# An antibody Fv on a DUF1292 domain: the interface, side chain by side chain

Target, a DUF1292 domain-containing protein from Eubacteriales: MDGGIVMEHNPLMSFNDGLEITYSDLKHNNGEDYIILYFEKPNGKESGFNSAKLKYPGNTFSEVNGFNESEMEELMKHAAKTAPLALEFSKEDSVAEV

Starting binder, an antibody Fv (VH and VL): VH: DVQLQESGPGLVKPSQSLSLTCSVTGYSITNDSYWNWIRQFPGNKLEWMGYISFMGLKHYNPSLKNRVSITRDTSKNQFFLKLNSVTAEDTARYYCTRDEDGLDYWGQGTLVTVSA VL: DIVMTQSQKFMSTSVGDRVSITCKASQNIYNLLAWYQQKPGQSPKLLIYSASTRHTGVPDRFTGSGSGTDFTLTINNMKSEDLADYFCQQEYDYPITFGAGTKLELK

Modelled complex:
């Protein structure tokens, strides 16, 4: 974080169907470390994206826009595989700035 | 029809490295899937070793203490396992698998014995 | 690590029976649970994913149920070709982990 820039959307996964997963910088709340995963996918309209957020650990979705229940199940499966790795990356990035 | 096949030496000496190849046909390893190595010990215990994703993201079992490396060659549609510093405890049947909605395709497995 | 417990290592059964194999997770894994069948000399074969969804080609006599920590694989009208080892597996957290397996045997 040298220079005071906060990275809200660090790259994690880009899927062939247009789904993008990014992760936040490491966050702290009451002694617990966590991140937010961001999900974005074009919805077939010129300016439109489906989007969602997921807090990890805990796997709690919020701010869900456009994704249906079946699509949300797919997002959860991808989150389960990749969120632990993203948390590890966010911790490494945080330490490297010391 | 998706098929996976493991290949590599069946006998490895202690302290050396185990190297295996998974050859995939009927599906590109760059399609939206996760490509795993799973091993099965004598007594049937299954252990996940790690994956390489369709875009090259790697994730390893922490229990393997940085001994494991998973790589790929997309031009050959293959991915690879390397396990360093093997002991007799690494004797197992090694499987490569695809993870899409669960581990839906498995190779036939290759037995690797670690013995002096 | 999430521990997956299959408390029954062996189960005796007969052709035509209804068989239930249980699996317990050491913490909430929601519905992120798969079941595998393994016959002697063969690779594991996916039966059920997402706790209750049958994989393509799996006969409808195989059903999965449960969520959270307690899961069940049920085989209705057991057939001789169903004699195998059955494993549960969680995909909720790292590392992904398997149960120790349940072997179905003839009475």
């Amino acid at each position: 974080m040298d220079g005071g820039i906060v990275m809200e959307h660090n790259p994690l996964m880009s899927f062939n169907d247009g789904l993008e997963i990014t992760y936040s910088d490491l966050k702290h709340n009451n002694g617990e470390d966590y991140i937010i995963l961001y999900f974005e996918k074009p919805n077939g309209k010129e300016s439109g994206f489906n989007s969602a957020k997921l807090k990890y650990p805990g796997n709690t979705f919020s701010e869900v826009n456009g994704f249906n229940e079946s699509e949300m199940e797919e997002l959860m499966k991808h989150a389960a595989k990749t969120a632990p790795l993203a948390l590890e990356f966010s911790k490494e990035d945080s330490v490297a700035e010391v | 029809d998706v098929q996976l096949q493991e290949s590599g030496p069946g006998l490895v000496k202690p302290s050396q490295s185990l190297s295996l190849t998974c050859s995939v046909t009927g599906y590109s390893i760059t399609n939206d899937s996760y490509w795993n190595w799973i091993r099965q010990f004598p007594g049937n215990k299954l252990e996940w070793m790690g994956y390489i994703s369709f875009m090259g993201l790697k994730h390893y079992n922490p229990s393997l203490k940085n001994r494991v490396s998973i790589t790929r060659d997309t031009s050959k549609n293959q991915f690879f396992l390397k396990l360093n510093s093997v002991t007799a405890e690494d004797t197992a049947r090694y499987y490569c698998t695809r993870d899409e909605d669960g581990l839906d395709y498995w190779g036939q497995g290759t037995l690797v014995t670690v013995s002096a | 690590d999430i521990v997956m417990t299959q408390s029954q290592k062996f189960m005796s059964t007969s052709v035509g029976d209804r068989v239930s194999i249980t699996c317990k997770a050491s913490q909430n894994i929601y519905n992120l649970l798969a079941w595998y069948q393994q016959k002697p000399g063969q690779s594991p074969k996916l039966l059920i994913y997402s706790a209750s969804t049958r994989h393509t080609g799996v006969p409808d006599r195989f059903t999965g149920s449960g969520s959270g920590t307690d899961f069940t694989l049920t085989i209705n009208n057991m057939k001789s070709e169903d004699l195998a080892d059955y494993f549960c597996q969680q995909e909720y957290d790292y590392p992904i982990t398997f149960g120790a397996g349940t072997k179905l045997e003839l009475k």

## The site

Every structure and every binding effect described here was computed, not measured in a laboratory. Binder residues carry the prefix H: or L:, and residues without a prefix belong to the target. Numbering runs sequentially along each chain and follows no antibody scheme.

The Fv sat on a mixed surface. One part was a strand, L12 to F15, leading into N16. Another was helical: E74, M76, K77, A80, K81 and T82, then P84, L85, E88 and F89. Y56, G58 and N59 completed the patch. It offered greasy side chains (M13, F15, L85, F89) next to two lysines, K77 and K81. In the starting model, H:L57 packed against M13, L85 and F89, while H:D99 and H:D101 formed salt bridges with K81 and K77.

## Light-chain edge and heavy-chain center

The first variant was L:L32I + L:Y94L. L:L32 only grazed M76, K77 and A80, while L:Y94 packed on K81 and P84. The pair was predicted to be neutral, so the working design stayed as it was. L:I32 settled on M76 and K77, and L:L94 kept both of the tyrosine's contacts, probably because a nonpolar side chain is enough to cover them.

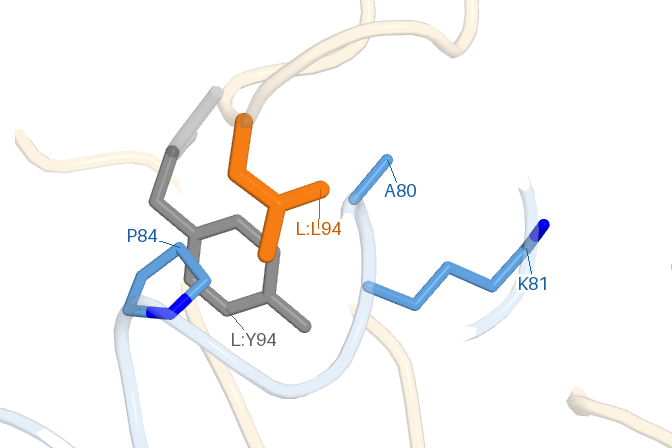
Close-up of L:Y94L with the old side chain gray, the new one orange and the target's A80, K81 and P84 blue. Throughout, dashed lines are the polar contacts of just the one model drawn; the description keeps to bonds found in a majority of the models.

Next came H:L57Y + H:D101Q. H:L57 filled the greasy area between M13, L85 and F89, and H:D101 paired with K77 while sitting near the like-charged E74. This variant ranked far lower and was dropped. The model gave no trustworthy placement, so no new contacts can be read. Losing the negative charge opposite K77 may have contributed, but the two mutations can't be separated.

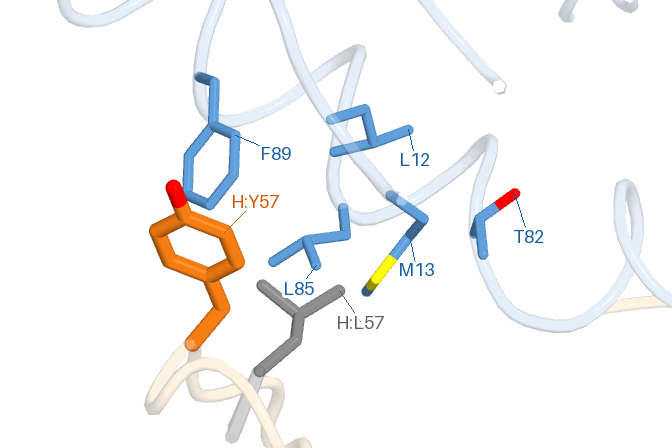
Close-up of H:L57Y near the target's L12, M13, T82, L85 and F89.

H:Y34F + L:E91D followed. H:Y34 packed on M13, K81 and T82 and hydrogen-bonded to H78; L:E91 was only marginally in contact with A80 and K81. The prediction put the variant level with the working design, which was kept. H:F34 held the same packing without the hydrogen bond, and L:D91 was as peripheral as before. The aromatic ring probably matters more here than the hydroxyl.

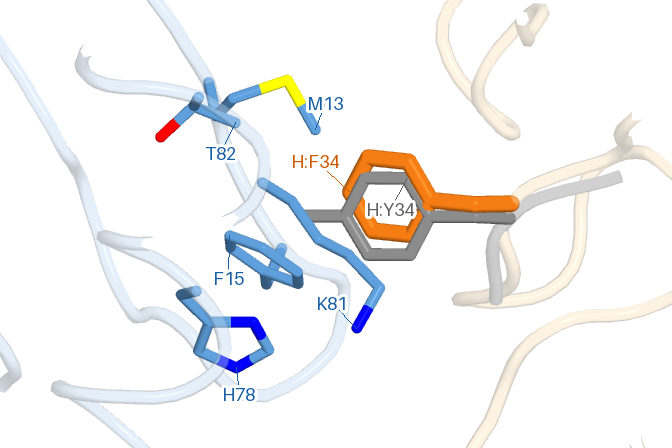
Close-up of H:Y34F near the target's M13, F15, H78, K81 and T82.

The single mutation L:Y30Q changed a CDR-L1 residue that merely brushed G58. It came out ahead in the prediction and became the new working design. L:Q30 made only slight contact with N59 and M76. The swap trades an aromatic ring for a smaller polar side chain, but contacts this thin don't explain the gain.

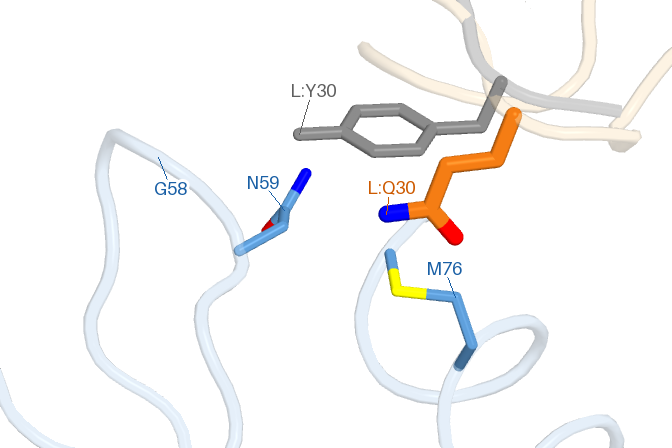
Close-up of L:Y30Q near the target's G58, N59 and M76.

## CDR-H1 around H:34

H:Y34F + L:E91D was then tested again, now with L:Q30 in place. H:Y34 still packed on M13, K81 and T82, though its hydrogen bond to H78 was no longer modeled, and L:E91 lay at the edge of A80. Once more the pair was predicted to be neutral, and the working design did not change. H:F34 reproduced the tyrosine's packing, L:D91 stayed marginal, and L:Y94 picked up packing on P84. Similar shape at both positions probably accounts for the flat result.

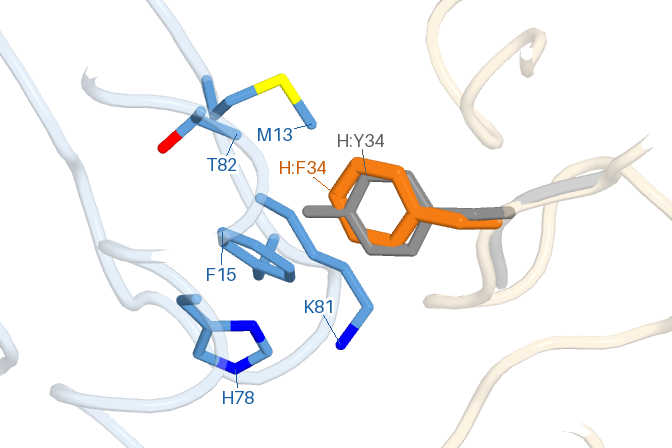
Close-up of H:Y34F, on the design carrying L:Q30, near the target's M13, F15, H78, K81 and T82.

H:Y34Q + H:D99W altered the same tyrosine along with H:D99, which packed on K81 and formed a salt bridge with it. The prediction was a large loss, and the variant was discarded. No reliable pose emerged. Tryptophan can't replace the charge that faced K81, which may be part of the problem, though the glutamine could be as much to blame.

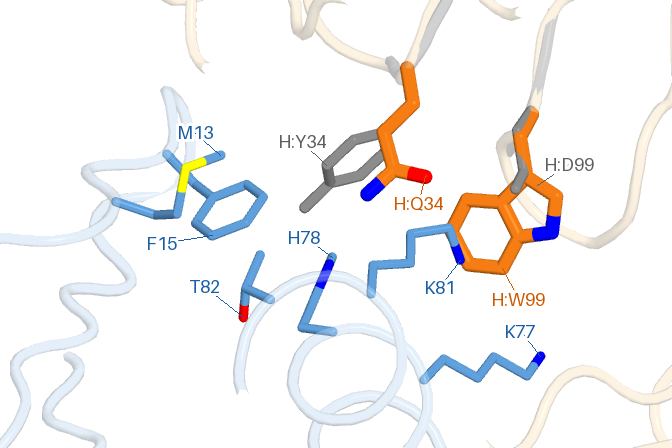
H:Y34Q and H:D99W laid onto the earlier design's pose, near the target's M13, F15, K77, H78, K81 and T82.

In H:D32P + H:Y34G, the first position was a busy one. H:D32 packed on F15 and N16 and hydrogen-bonded to N16, including its backbone, although its charge lay close to that of D17. H:Y34 had its usual packing. The variant fell far behind in the prediction and was not kept. Its pose could not be trusted either. Proline has no acid group to bond with N16, and glycine has no side chain to cover M13, so either loss could have hurt.

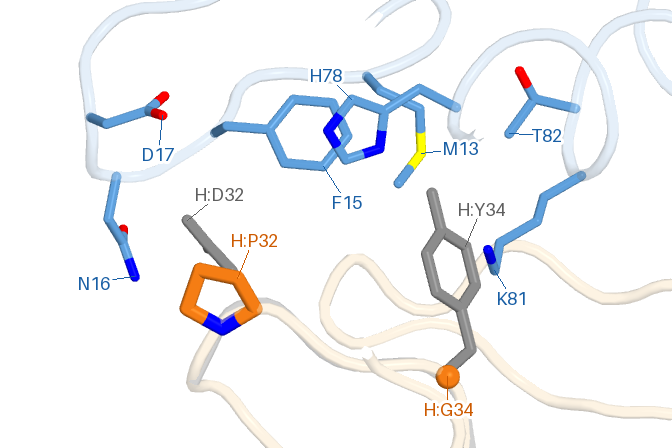
H:D32P and H:Y34G laid onto the earlier design's pose, near the target's M13, F15, N16, D17, H78, K81 and T82.

H:Y34K + H:Y51A paired the CDR-H1 tyrosine with H:Y51, whose side chain hydrogen-bonded to the backbone of K81. This too was predicted to be strongly deleterious, and the working design stood. With no dependable pose, the contacts are unknown. Alanine can't make the hydrogen bond that H:Y51 made, and lysine lacks the aromatic ring; the variant doesn't show which change cost more.

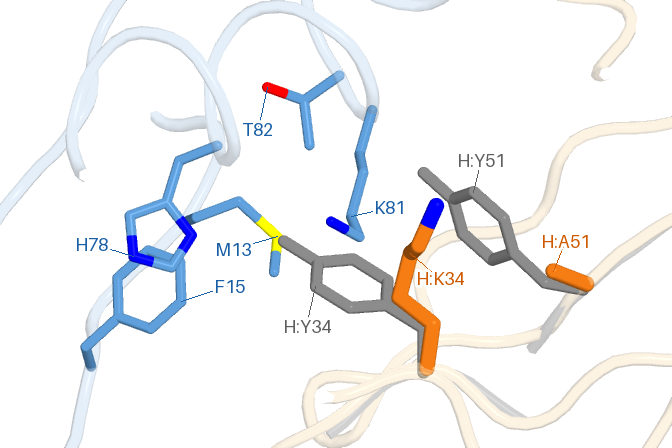
H:Y34K and H:Y51A laid onto the earlier design's pose, near the target's M13, F15, H78, K81 and T82.

## CDR-H2 and CDR-L3

H:L57V was tested alone, at the leucine that packed on M13, L85 and F89. It ranked lower, so leucine stayed. H:V57 still reached M13 but lost L85 and F89. Valine is one carbon shorter, which is probably why it no longer covered the whole patch.

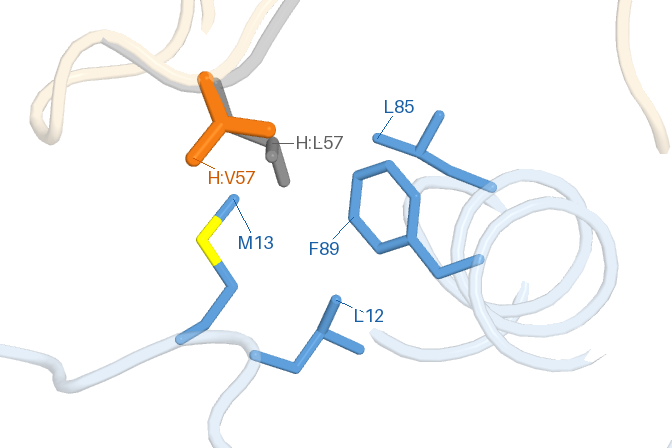
Close-up of H:L57V near the target's L12, M13, L85 and F89.

L:Y49F + L:Y92R moved to the light chain. L:Y49, a framework residue, scarcely met K77, whereas L:Y92 hydrogen-bonded to N59 and packed on N59 and M76. The pair was predicted to be deleterious and was not carried forward. L:F49 remained peripheral. L:R92 kept its packing on N59 but lost the hydrogen bond and M76, and H:H59 lost its packing on P84. The poorer contacts at L:92 are the likelier cause, though L:Y49F was never tested alone.

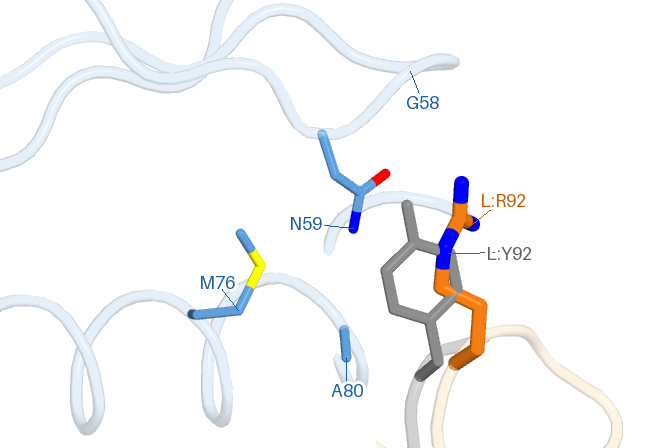
Close-up of L:Y92R near the target's G58, N59, M76 and A80.

H:H59Y stood alone. H:H59 packed on P84 and L85, and its side chain hydrogen-bonded to the backbone of K81. The change was predicted to be neutral, and histidine remained in the working design. H:Y59 kept P84 and L85, added E88 and gave up the hydrogen bond, while H:Y51 gained packing on K81. The new packing may have offset the lost bond.

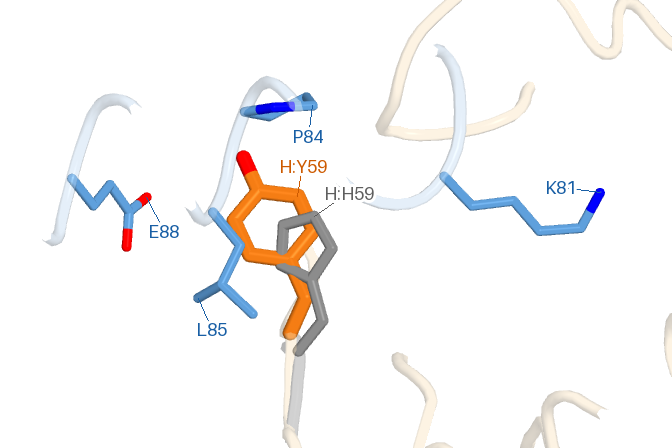
Close-up of H:H59Y near the target's K81, P84, L85 and E88.

## CDR-H1 and CDR-H2 side by side

H:D32E + H:H59Y brought that tyrosine back alongside a longer acid at H:32. H:D32 held F15 and N16 with D17's like charge nearby, and H:H59 made the contacts just described. The variant ranked higher, and both mutations were carried forward. H:E32 kept the packing and both hydrogen bonds to N16, and the close approach to D17 was gone. H:Y59 again packed on P84, L85 and E88. L:Y94 gained P84, while H:M55 lost S14. Since H:H59Y alone was neutral, relief of the charge repulsion at H:32 is a reasonable explanation, but a joint effect can't be excluded.

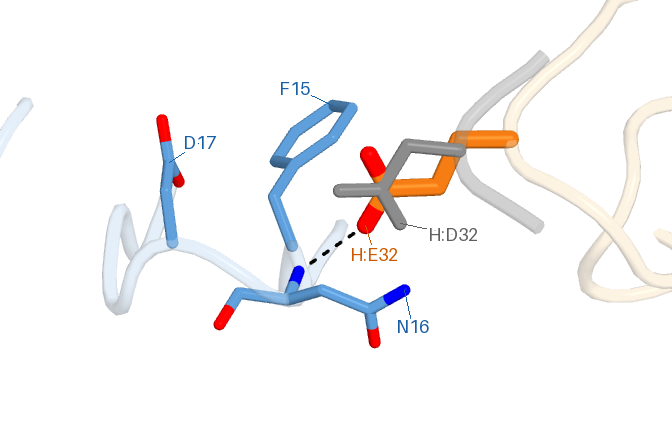
Close-up of H:D32E near the target's F15, N16 and D17.

H:Y34F + H:S53T came next. H:Y34 packed on M13, K81 and T82, and H:S53 just touched M13. The prediction was a gain, so both mutations entered the working design. H:F34 preserved the tyrosine's packing and H:T53 now packed on M13, although H:L57 lost its own contact there. Threonine's extra methyl group probably helped against the greasy methionine. H:Y34F had twice been neutral beside L:E91D, which leans toward H:S53T without proving it.

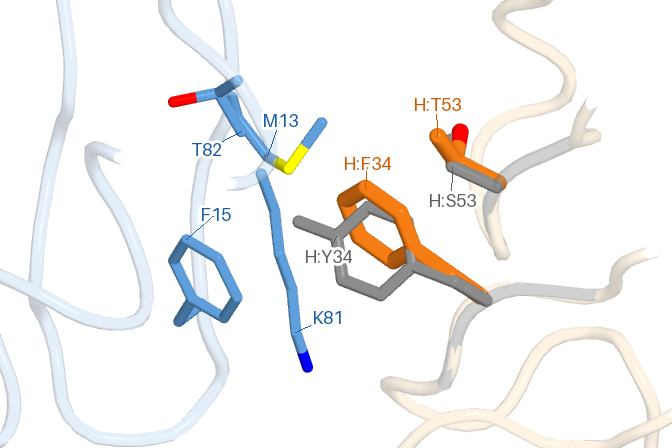
Close-up of H:Y34F and H:S53T near the target's M13, F15, K81 and T82.

H:G56D changed a CDR-H2 glycine with no steady contact to the target. It made no real difference in the prediction, and glycine was kept. H:D56 found no steady contact either, so a neutral result is unsurprising.

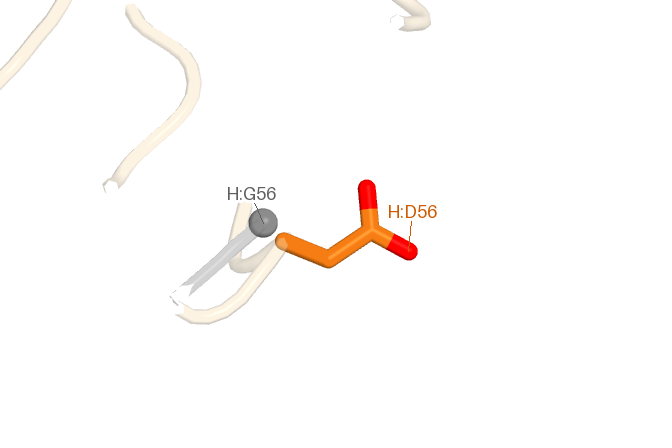
Close-up of H:G56D, with no target residue close enough to be drawn.

## Both chains over the helical residues

L:L32W + L:Y92N affected two light-chain loops. L:L32 packed on M76; L:Y92 packed on N59 and hydrogen-bonded to it through its backbone. The variant came out far behind and was rejected. L:W32 covered M76 and K77, but L:N92 hardly met N59, and L:D93 lost its packing on Y56. Asparagine's small, non-aromatic side chain probably covers N59 poorly, though the bulky tryptophan may share the blame.

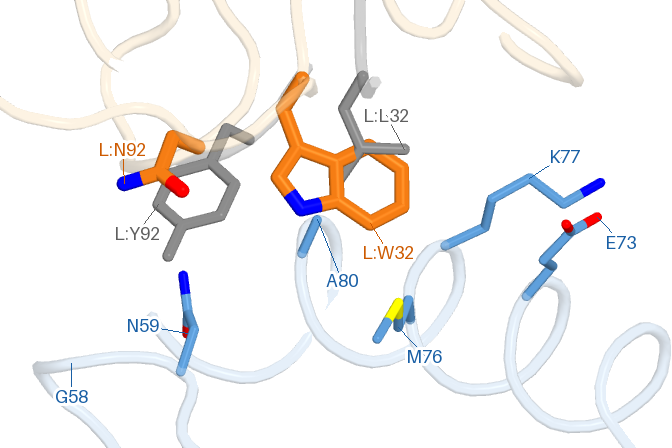
Close-up of L:L32W and L:Y92N near the target's G58, N59, E73, M76, K77 and A80.

H:F34E + H:Y59L acted on two residues already changed in the working design. H:F34 packed on M13, K81 and T82, and H:Y59 on P84, L85 and E88. The predicted loss was large, and neither mutation was kept. H:E34 formed a salt bridge with K81 but no longer packed on M13 or T82; H:L59 kept P84 and L85 but lost E88. A charged side chain is probably a poor match for M13, and the new salt bridge did not make up for it in the prediction.

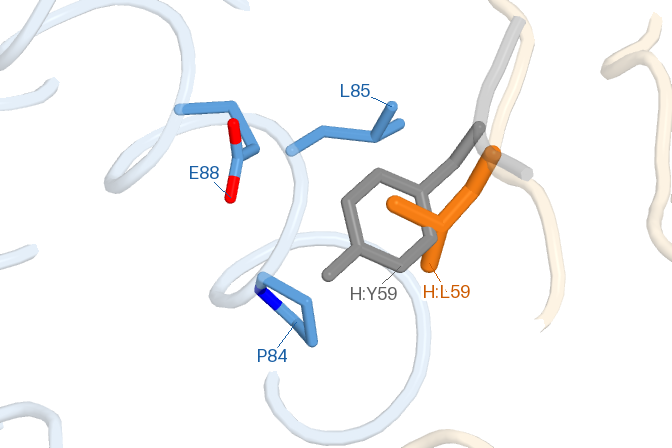
Close-up of H:Y59L near the target's P84, L85 and E88.

H:E100D shortened an acid in CDR-H3 whose backbone hydrogen-bonded to K81. It was predicted to be neutral, leaving the working design unchanged. H:D100 made the same backbone bond, which doesn't depend directly on the side chain.

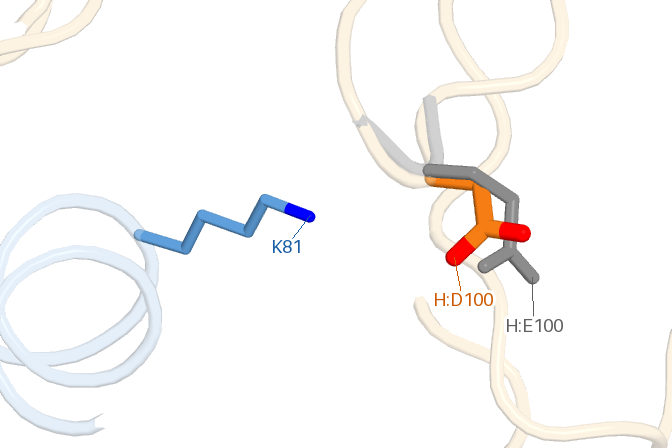
Close-up of H:E100D near the target's K81.

## The finished interface

The best design carried L:Y30Q, H:D32E, H:H59Y, H:Y34F and H:S53T. It ranked far higher than the starting Fv, and its pose was predicted with confidence. Whether it truly binds is unknown.

Final binder: VH: DVQLQESGPGLVKPSQSLSLTCSVTGYSITNESFWNWIRQFPGNKLEWMGYITFMGLKYYNPSLKNRVSITRDTSKNQFFLKLNSVTAEDTARYYCTRDEDGLDYWGQGTLVTVSA VL: DIVMTQSQKFMSTSVGDRVSITCKASQNIQNLLAWYQQKPGQSPKLLIYSASTRHTGVPDRFTGSGSGTDFTLTINNMKSEDLADYFCQQEYDYPITFGAGTKLELK

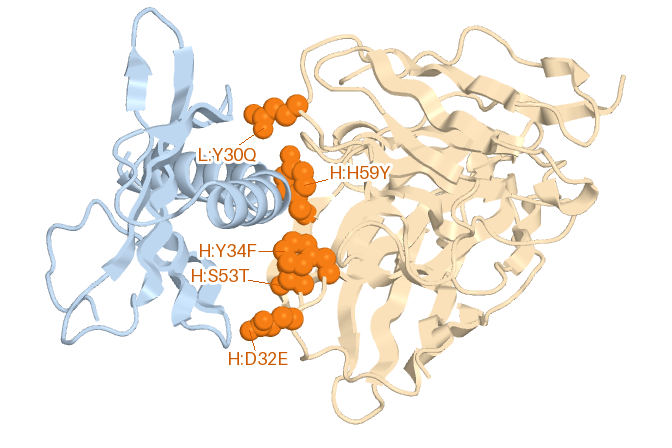
The whole final complex, with the target pale blue, the binder pale orange and the side chains that differ from the start shown as orange spheres.

## What this target wants from a binder

Over M13, the predictions favor an aromatic side chain at H:34, where phenylalanine and tyrosine performed alike. Glutamine, glycine, lysine and glutamate all appeared in variants with large predicted losses, though always with a second mutation. Threonine at H:53 is a promising neighbor. H:57 favors leucine: valine alone ranked lower, and tyrosine failed as part of a pair.

Beside N16, an acid at H:32 is favored, with glutamate probably better than aspartate because it avoids D17. Along P84 and L85, H:59 accepted histidine or tyrosine, while leucine appeared only in a failing pair.

The lysines favor acids: H:D99 facing K81 and H:D101 facing K77. Replacing either with an uncharged residue coincided with a large predicted loss, again in pairs. H:Y51, which bonds to K81's backbone, is best left alone on the same cautious grounds.

On the light chain, tyrosine at L:92 is favored next to N59, since both pairs that replaced it ranked lower. Glutamine at L:30 was a predicted gain by itself, for reasons the contacts don't reveal. L:94 seems to need only a nonpolar surface, and H:56 and H:100 tolerated the changes tried. The main things to avoid are polar or charged replacements under the greasy patch, and the loss of an acid that faces a lysine.